# A nanobody at the surface of Sciscionella dihydrofolate reductase

The surface covered by this nanobody is a patchwork of loops and short helical stretches on dihydrofolate reductase from Sciscionella. It combines hydrophobic side chains, accessible backbone and charged groups, with arginine especially common.

Target sequence: MTEIGLVAAVAENGVLGDRGGMPWKLPGDLARFKRFTLGHPIIMGRRTFESIGRPLPGRRNLVLSMGSGDPRVEWFSSLDQAVAAAGPGRAFVIGGATVYRAALPFADLVHLTRVHASPEGDTVWEPDLSAFTLAESTRYTEDEIPCTVELYRR

Starting nanobody: EVQLQASGGGFVQPGGSLRLSCAASGYIFGYRAMGWFRQAPGKEREFVSAITGFDDDVTYYADSVKGRFTISRDNSKNTVYLQMNSLRAEDTATYYCAPARYVNGEWIAENKKYWGQGTQVTVSS

Here is the predicted structure of the unmutated complex.
Amino acid sequence: MTEIGLVAAVAENGVLGDRGGMPWKLPGDLARFKRFTLGHPIIMGRRTFESIGRPLPGRRNLVLSMGSGDPRVEWFSSLDQAVAAAGPGRAFVIGGATVYRAALPFADLVHLTRVHASPEGDTVWEPDLSAFTLAESTRYTEDEIPCTVELYRR
Amino acid sequence: EVQLQASGGGFVQPGGSLRLSCAASGYIFGYRAMGWFRQAPGKEREFVSAITGFDDDVTYYADSVKGRFTISRDNSKNTVYLQMNSLRAEDTATYYCAPARYVNGEWIAENKKYWGQGTQVTVSS
């Protein structure tokens, strides 16, 4: 059985952090993202993969698109197919907004970084977490912008 | 609003060096891959170099500049740099910086609107 986790960052004004396109600089959060996802399959949209610009090492890269592309990663036309291919254990959805919205109803956990700023941005996402329980909350002030990392579980 | 400012161009003799810089607003820069592109008169825009910023910084170069050019980034200043050494006449072009994407084996600029005025590099004896 695949446990589905979402890993996302959102600002106070709802601006979505999109891996490879985040409108803030949080090197501490990026380090935590790497540690949290390493060794697990990661699921992302085509645009997110293209913005990152390379396969992320130490993790199976599962990319959603209607067509195939870069042979260095695995391509799937639906979230269900990517989850099936991820196999048993935990897999992480890492963006973008369309994939987050599609995956949230099926997610078992949400790792959410609350970025304490209100930057300008072109994508807004306010996830409905009413079906989840806040299990952990940790404030970090090590970066130029403070953030709070929250872990939600069903 | 997103703004990019490329600078550092000039006239130089073959074999010389120049350092280009490109400062961006904070939210453009983030952890996005950034790239340098160039356009010579009568030619199409071509990829020069890219640097990723997500997870780790990884650098990429067009074959024509590999070993001579070095890309780097300073996220604290929201700036990407291109150190150009051993310059040749064929490096003469207007150089542009932009957020970049890797699409079907090629690095392309994210959006034409980031393509500012550019900075002219002229290599001539």

Residues are numbered sequentially along each chain, not by an antibody scheme. All structures and binding effects described here come from computation rather than measurement.

The nanobody's CDR1 lies along the target loop from G20 to L26. CDR2 meets a hydrophobic patch formed by the target's L30, F33, I52 and L56, bordered by K34, R54 and R59. CDR3 faces the target from R46 to G53. Each trial makes substitutions in the template, the best nanobody so far, and is compared with it.

## CDR1 and the target loop around M22

Trial 1 is Y27L+Y31F. In the starting template, Y27 rests on the target's P23 and E120, while Y31 lies against the target's M22, K25, L26 and L30 and hydrogen-bonds to the L26 backbone. The variant is probably a worse binder and is set aside. No reliable bound structure emerges. Phenylalanine lacks the hydroxyl that presumably makes the hydrogen bond, but the smaller side chain at position 27 could also contribute.

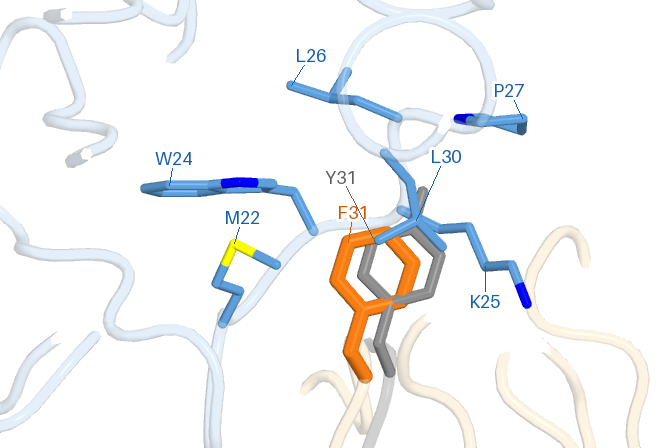
Y31F near the target's M22, K25, L26 and L30, with the old side chain in gray, the new one in orange and target residues in blue. Only one of the repeated predictions is pictured each time, with dashes for its possible hydrogen bonds; the discussion ignores those that don't recur across predictions.

Trial 2, I28T, changes a CDR1 residue that has no consistent contact with the target. As a result, predicted affinity increases greatly, and the variant becomes the template. T28 forms a backbone-to-backbone hydrogen bond with the target's M22 and packs against W24 and K25, while the binder's Y27 leaves P23. Because the new bond uses only backbone atoms, the smaller, more polar threonine probably helps by letting CDR1 settle against the target loop.

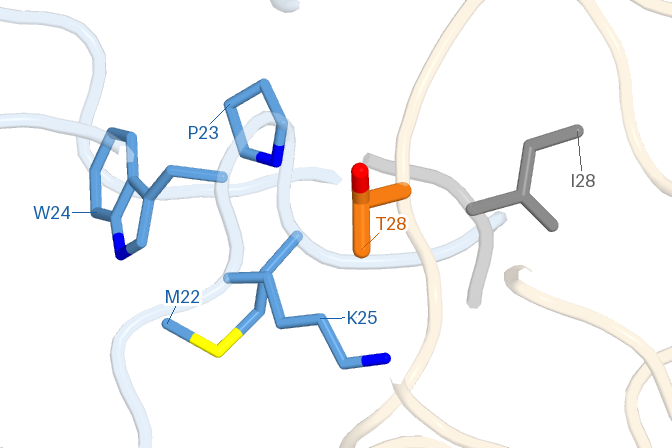
I28T beside the target's M22, P23, W24 and K25, with the old binder laid onto the new pose.

Trial 3, Y31K, replaces the tyrosine that now contacts the target's M22, L26 and L30 and still bonds to the L26 backbone. The predicted outcome is a large loss of affinity, so Y31 stays. The variant has no well-defined placement on the target. Lysine probably cannot supply the ring's broad packing surface, and it would bring a charge among hydrophobic residues.

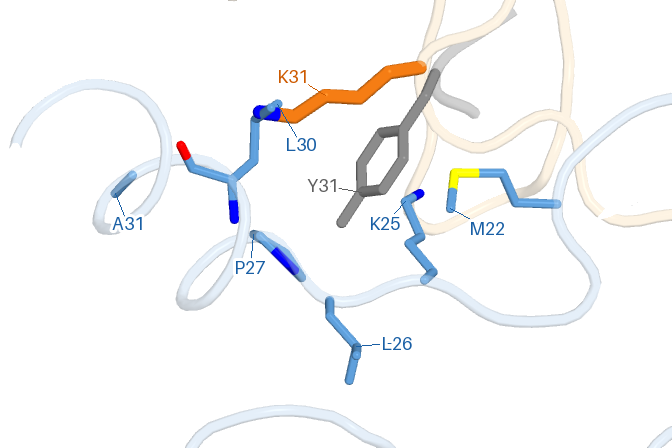
Y31K near the target's M22, K25, L26 and L30, with the variant laid onto the earlier design's pose.

Trial 4, Y27S+Y31L, exchanges the same tyrosine together with Y27, which now leans on the target's G21. This is probably a much worse binder, and it is dropped. Its binding geometry is uncertain. Leucine keeps hydrophobic character at position 31 but offers neither ring nor hydroxyl, a plausible cost that cannot be separated from that of Y27S.

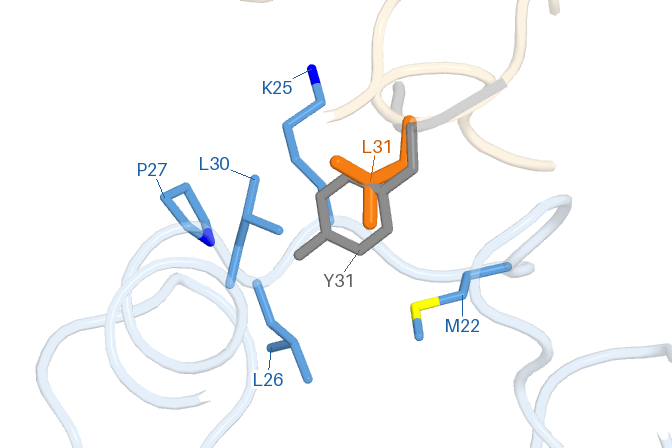
Y31L among the target's M22, K25, L26, P27 and L30.

## The edges of the hydrophobic patch

Trial 5 is Y27N+D55E. The binder's Y27 touches the target's G21, and D55 in CDR2 lies against the target's K34 and L56 while forming a salt bridge with R59. With these substitutions, predicted affinity increases, and both enter the template. N27 only grazes the target's P23 and E120. E55 keeps the R59 bridge and packs on L30, F33 and K34. Elsewhere, the binder's D56 gains a salt bridge with the target's R54, and T28 loses contact with W24. Glutamate's extra methylene may let it cover hydrophobic surface while still reaching the arginine, although neither substitution is tested alone.

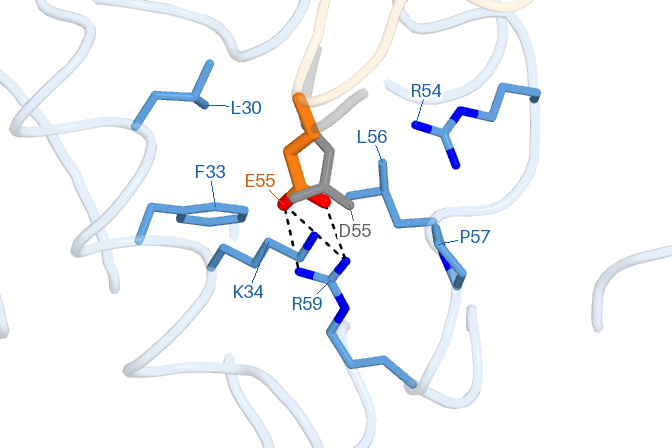
D55E with the target's L30, F33, K34, L56 and R59.

Trial 6 is Y31K+N104S. Y31 sits against the target's M22, K25 and L30 and bonds to the L26 backbone, whereas N104 in CDR3 just brushes the target's S68 and G69. The prediction is a large loss of affinity, and the template stands. No dependable complex is obtained. Y31K behaves this way alone in trial 3, so the result says little about serine at position 104.

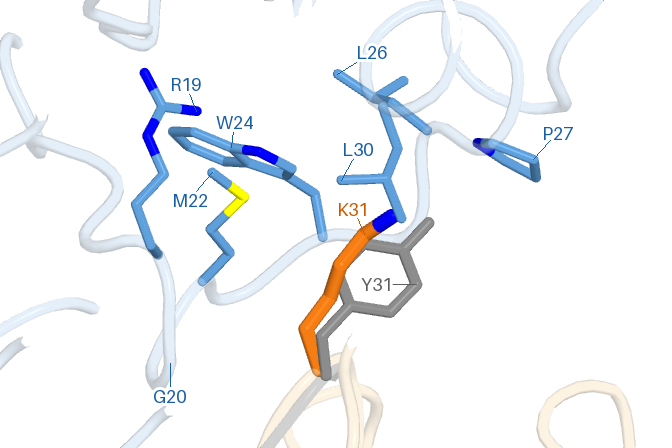
Y31K near the target's M22, W24, L26 and L30, with the variant laid onto the earlier design's pose.

## CDR2 and CDR3 around the target's G53

Trial 7, E106R, reverses the charge of a CDR3 residue with no persistent target contact. This is probably a neutral change, and it is not kept. R106 also stays clear of the target, which likely explains why its charge matters so little.

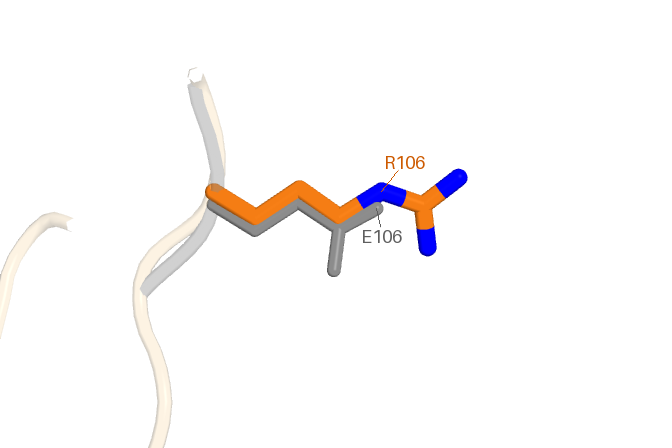
E106R, with no target residue close enough to be drawn.

Trial 8 is T52Y+W107Y. The binder's T52 lies against the target's G53 and R54, and its W107 also rests on G53. As a result of the pair, predicted affinity decreases sharply, and neither is retained. The variant cannot be placed with confidence. Glycine allows a partner to approach the backbone closely, so tyrosine may be too large at position 52, while the smaller ring at 107 may cover less surface.

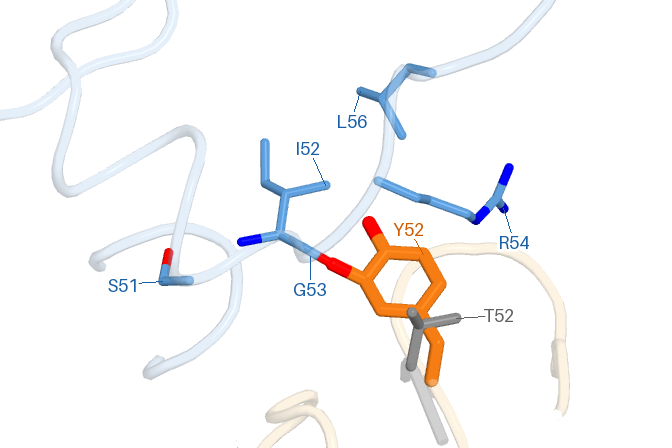
T52Y beside the target's S51, I52, G53, R54 and L56.

Trial 9 is R101D+Y102F. The binder's R101 contacts the target's R47 and E50 and forms a salt bridge with E50, but sits near the like charges of R46 and R47. Y102 makes a backbone-to-backbone hydrogen bond with E50 and covers G53. The predicted outcome is essentially no change in affinity, and the template remains. D101 touches E50 without a salt bridge, and F102 preserves both of the tyrosine's contacts. The binder's R32 gains contact with the target's S51, T52 leaves G53, and E110 loses a salt bridge with R47. Relief of repulsion may offset the lost attractions, and the hydroxyl at 102 appears dispensable.

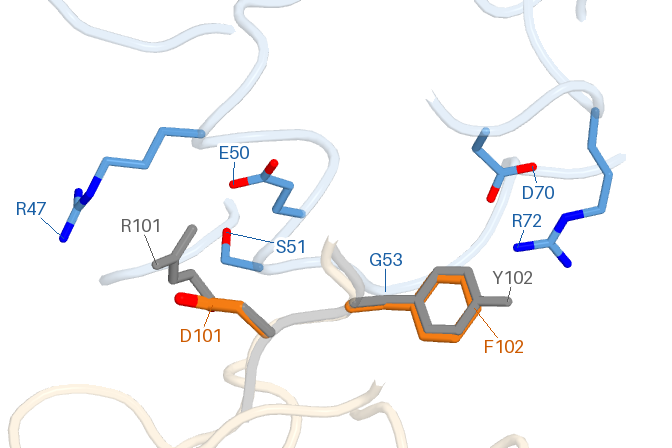
R101D+Y102F near the target's R47, E50, S51, G53 and R72.

Trial 10, T52N, alters only the threonine lying on the target's G53 and R54. The variant is probably a far worse binder and is discarded. N52 hydrogen-bonds to the backbone of the target's I52 and G53 and still touches R54, while the binder's D56 switches its salt bridge from R54 to K34. These contacts do not readily explain so large a loss. Together with trial 8, the result suggests that threonine's compact, branched shape matters more here than extra hydrogen bonds.

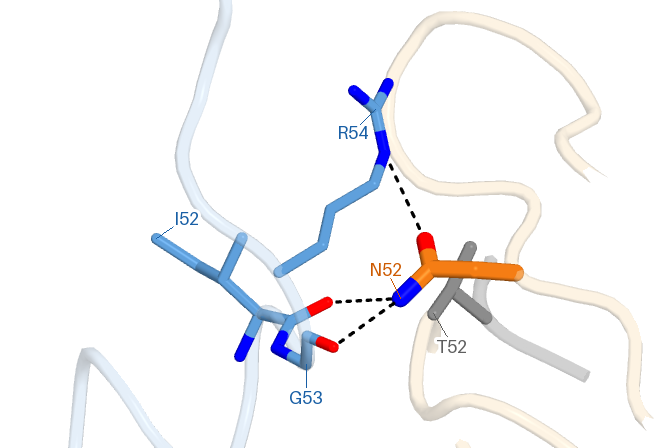
T52N against the target's I52, G53 and R54.

## The contacts at G20 and the hydrophobic patch

Trial 11 is R32T+A33H, both in CDR1. R32 rests on the target's G20 and shares a backbone-to-backbone hydrogen bond with it, and A33 lightly touches the target's S51 and I52. With this pair, predicted affinity falls steeply, so the template is unchanged. No clear binding mode is found. Histidine may crowd a space suited to alanine, or threonine may shift the backbone that meets G20.

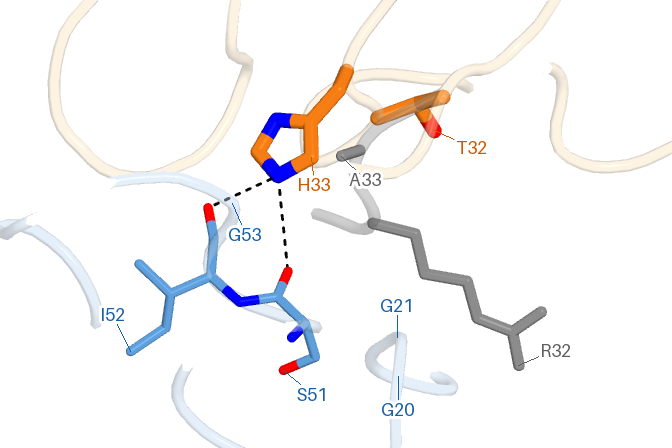
R32T+A33H near the target's G20, G21, S51, I52 and G53.

Trial 12 is F54R+D56S. The binder's F54 nestles among the target's R19, L30, F33, I52 and L56 and makes a backbone hydrogen bond to R54, which also forms a salt bridge with the binder's D56. A large loss of affinity is predicted, and the pair is rejected. The position of the nanobody becomes uncertain. Arginine would put a positive charge into a hydrophobic patch with a basic rim, and serine cannot form the salt bridge. Either could be costly.

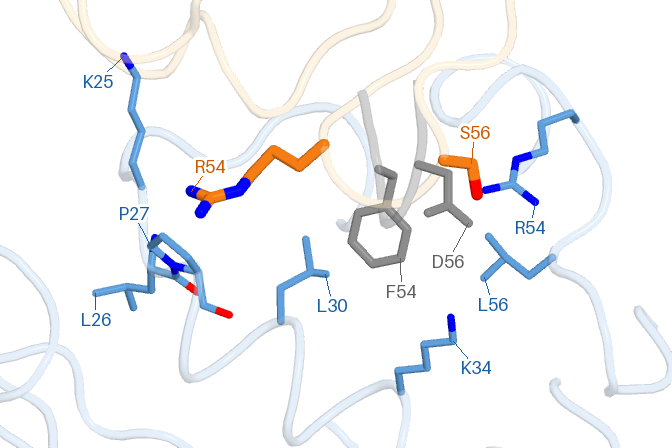
F54R+D56S near the target's L30, K34, R54 and L56, with the variant laid onto the earlier design's pose.

Trial 13 is R32P+E55D. R32 holds the backbone bond to the target's G20, and E55 contacts the target's L30, F33 and K34 while pairing with R59. The result is probably a much worse binder and is not carried forward. It yields no trustworthy pose. Earlier templates accommodate D55, so proline, which restricts the backbone and lacks an amide hydrogen, is the likelier cause, though the shorter acid may add to the loss.

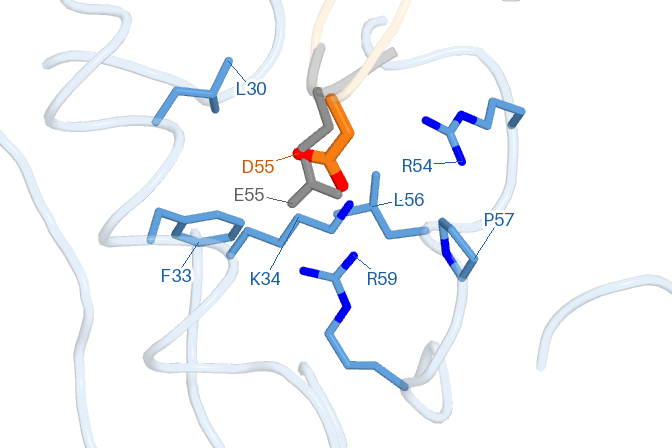
E55D near the target's L30, F33, K34 and R59, with the variant laid onto the earlier design's pose.

## The CDR1 and CDR3 flanks

Trial 14 is F29L+N104D. F29 in CDR1 has no steady partner on the target, and N104 only skims the target's S68 and G69. As a result of these substitutions, predicted affinity increases, and the variant becomes the template. L29 makes marginal contact with the target's M22, and D104 forms a salt bridge with R46. The binder's T28 regains W24, while E110 loses its bridge to R47. An acid beside R46 is a natural explanation, but leucine may also help CDR1 seat itself, and the two effects are not separated.

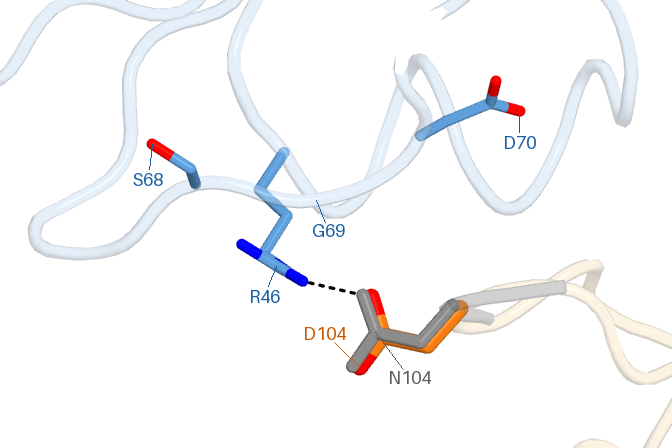
N104D with the target's R46, S68, G69 and D70.

Trial 15 is G30Y+Y102D. The binder's G30 grazes the target's M22, W24 and K25, and Y102 covers the target's G53 and bonds to the E50 backbone. The predicted outcome is a large loss of affinity, and the template is kept. Y30 packs against W24 and K25, while D102 moves its backbone bond to G53 and forms a salt bridge with the target's R72. The binder's R32 and T52 gain packing on G20 and R54, respectively, and D56 gains a bridge to K34. However, the backbone bonds from the binder's R32 to G20 and E1 to E120 disappear, as does T28's contact with W24. The new contacts may come at the price of displacing the loops from a better fit.

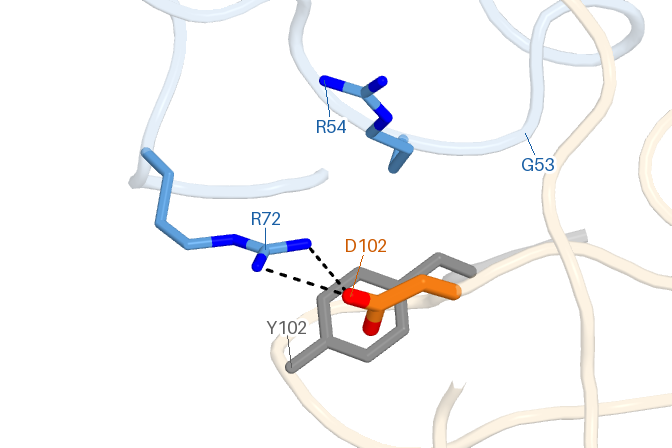
Y102D near the target's G53, R54 and R72, with the old binder laid onto the new pose.

Trial 16 is R32P+Y102M, at two residues that bond through their backbones to the target's G20 and E50, respectively, with Y102 also covering G53. This is probably a far worse binder, and it is left behind. M102 preserves both contacts, but P32 loses the hydrogen bond and scarcely reaches G20. The binder's T28 also leaves W24, and D56 loses its bridge to the target's R54. As in trial 13, suspicion falls on proline, although it is not tested alone.

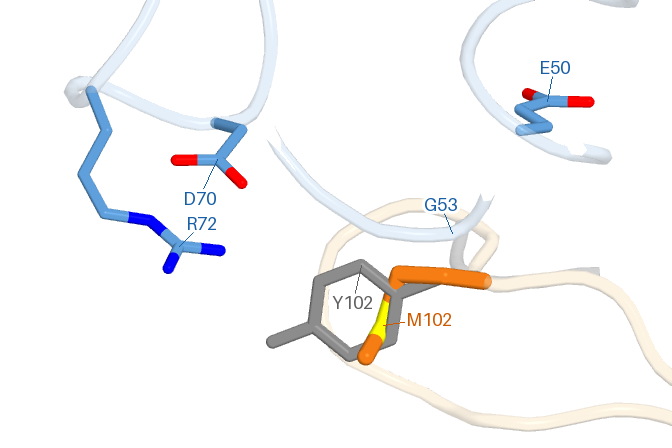
Y102M beside the target's E50, G53, D70 and R72.

Trial 17 is R32G+F54I. R32 supplies the backbone bond to the target's G20, and the binder's F54 contacts the target's R19, L30, F33, I52 and L56 and makes a backbone bond to R54. With these substitutions, predicted affinity decreases, and the template stays. G32 only brushes G20 and S51. I54 keeps the backbone bond and its packing on L30, I52 and L56, but misses R19 and F33. The binder's N27 gains contact with P23, A33 gains a backbone bond with S51, and D56 trades its salt bridge with R54 for a backbone bond. Isoleucine probably fills the patch less completely, and glycine may loosen CDR1.

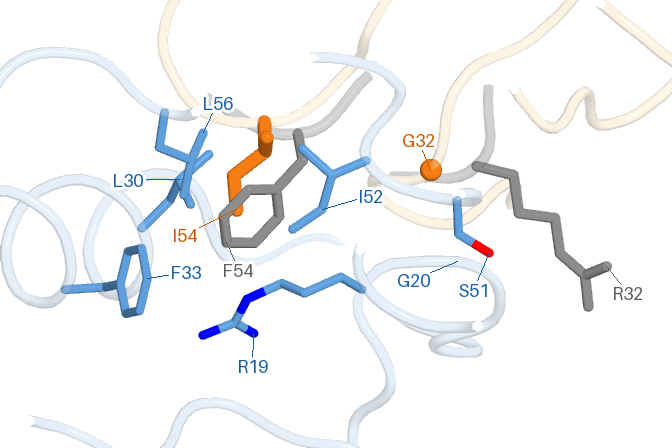
R32G+F54I with the target's R19, G20, L30, F33, I52 and L56.

## The interface as a whole

The best design is the template from trial 14, carrying Y27N+I28T+F29L+D55E+N104D. It is predicted to bind far better than the starting nanobody, and its interface is modelled with confidence.

Final nanobody: EVQLQASGGGFVQPGGSLRLSCAASGNTLGYRAMGWFRQAPGKEREFVSAITGFEDDVTYYADSVKGRFTISRDNSKNTVYLQMNSLRAEDTATYYCAPARYVDGEWIAENKKYWGQGTQVTVSS

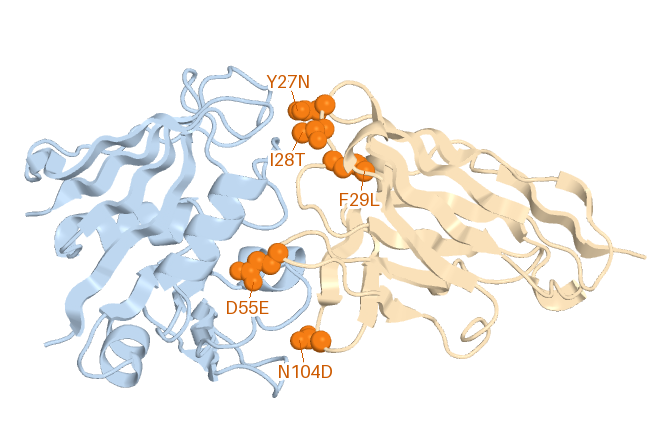
The whole final complex, with the target in pale blue, the binder in pale orange and side chains that differ from the start as orange spheres.

The predictions favor aromatic side chains on the target's hydrophobic surface: tyrosine at binder position 31, against M22 and L30 and bonded to the L26 backbone, and phenylalanine at position 54, against L30, F33, I52 and L56. Around these, they favor acids that reach the target's arginines, with the binder's E55, D56 and D104 meeting R59, R54 and R46, respectively. Much of this evidence comes from paired substitutions.

Where the chains approach closely, the predictions favor threonine at binder positions 28 and 52, each supported by a single substitution. They also favor keeping the backbone bonds from the binder's R32 to G20 and from Y102 to E50, with an aromatic ring at 102 and W107 over the target's G53. Binder positions 27, 101 and 106 appear more tolerant. The changes to avoid are lysine at binder position 31 and asparagine at 52 and, less certainly, proline at 32, charge at 54 or 102, and added bulk at 30, 33 or 52.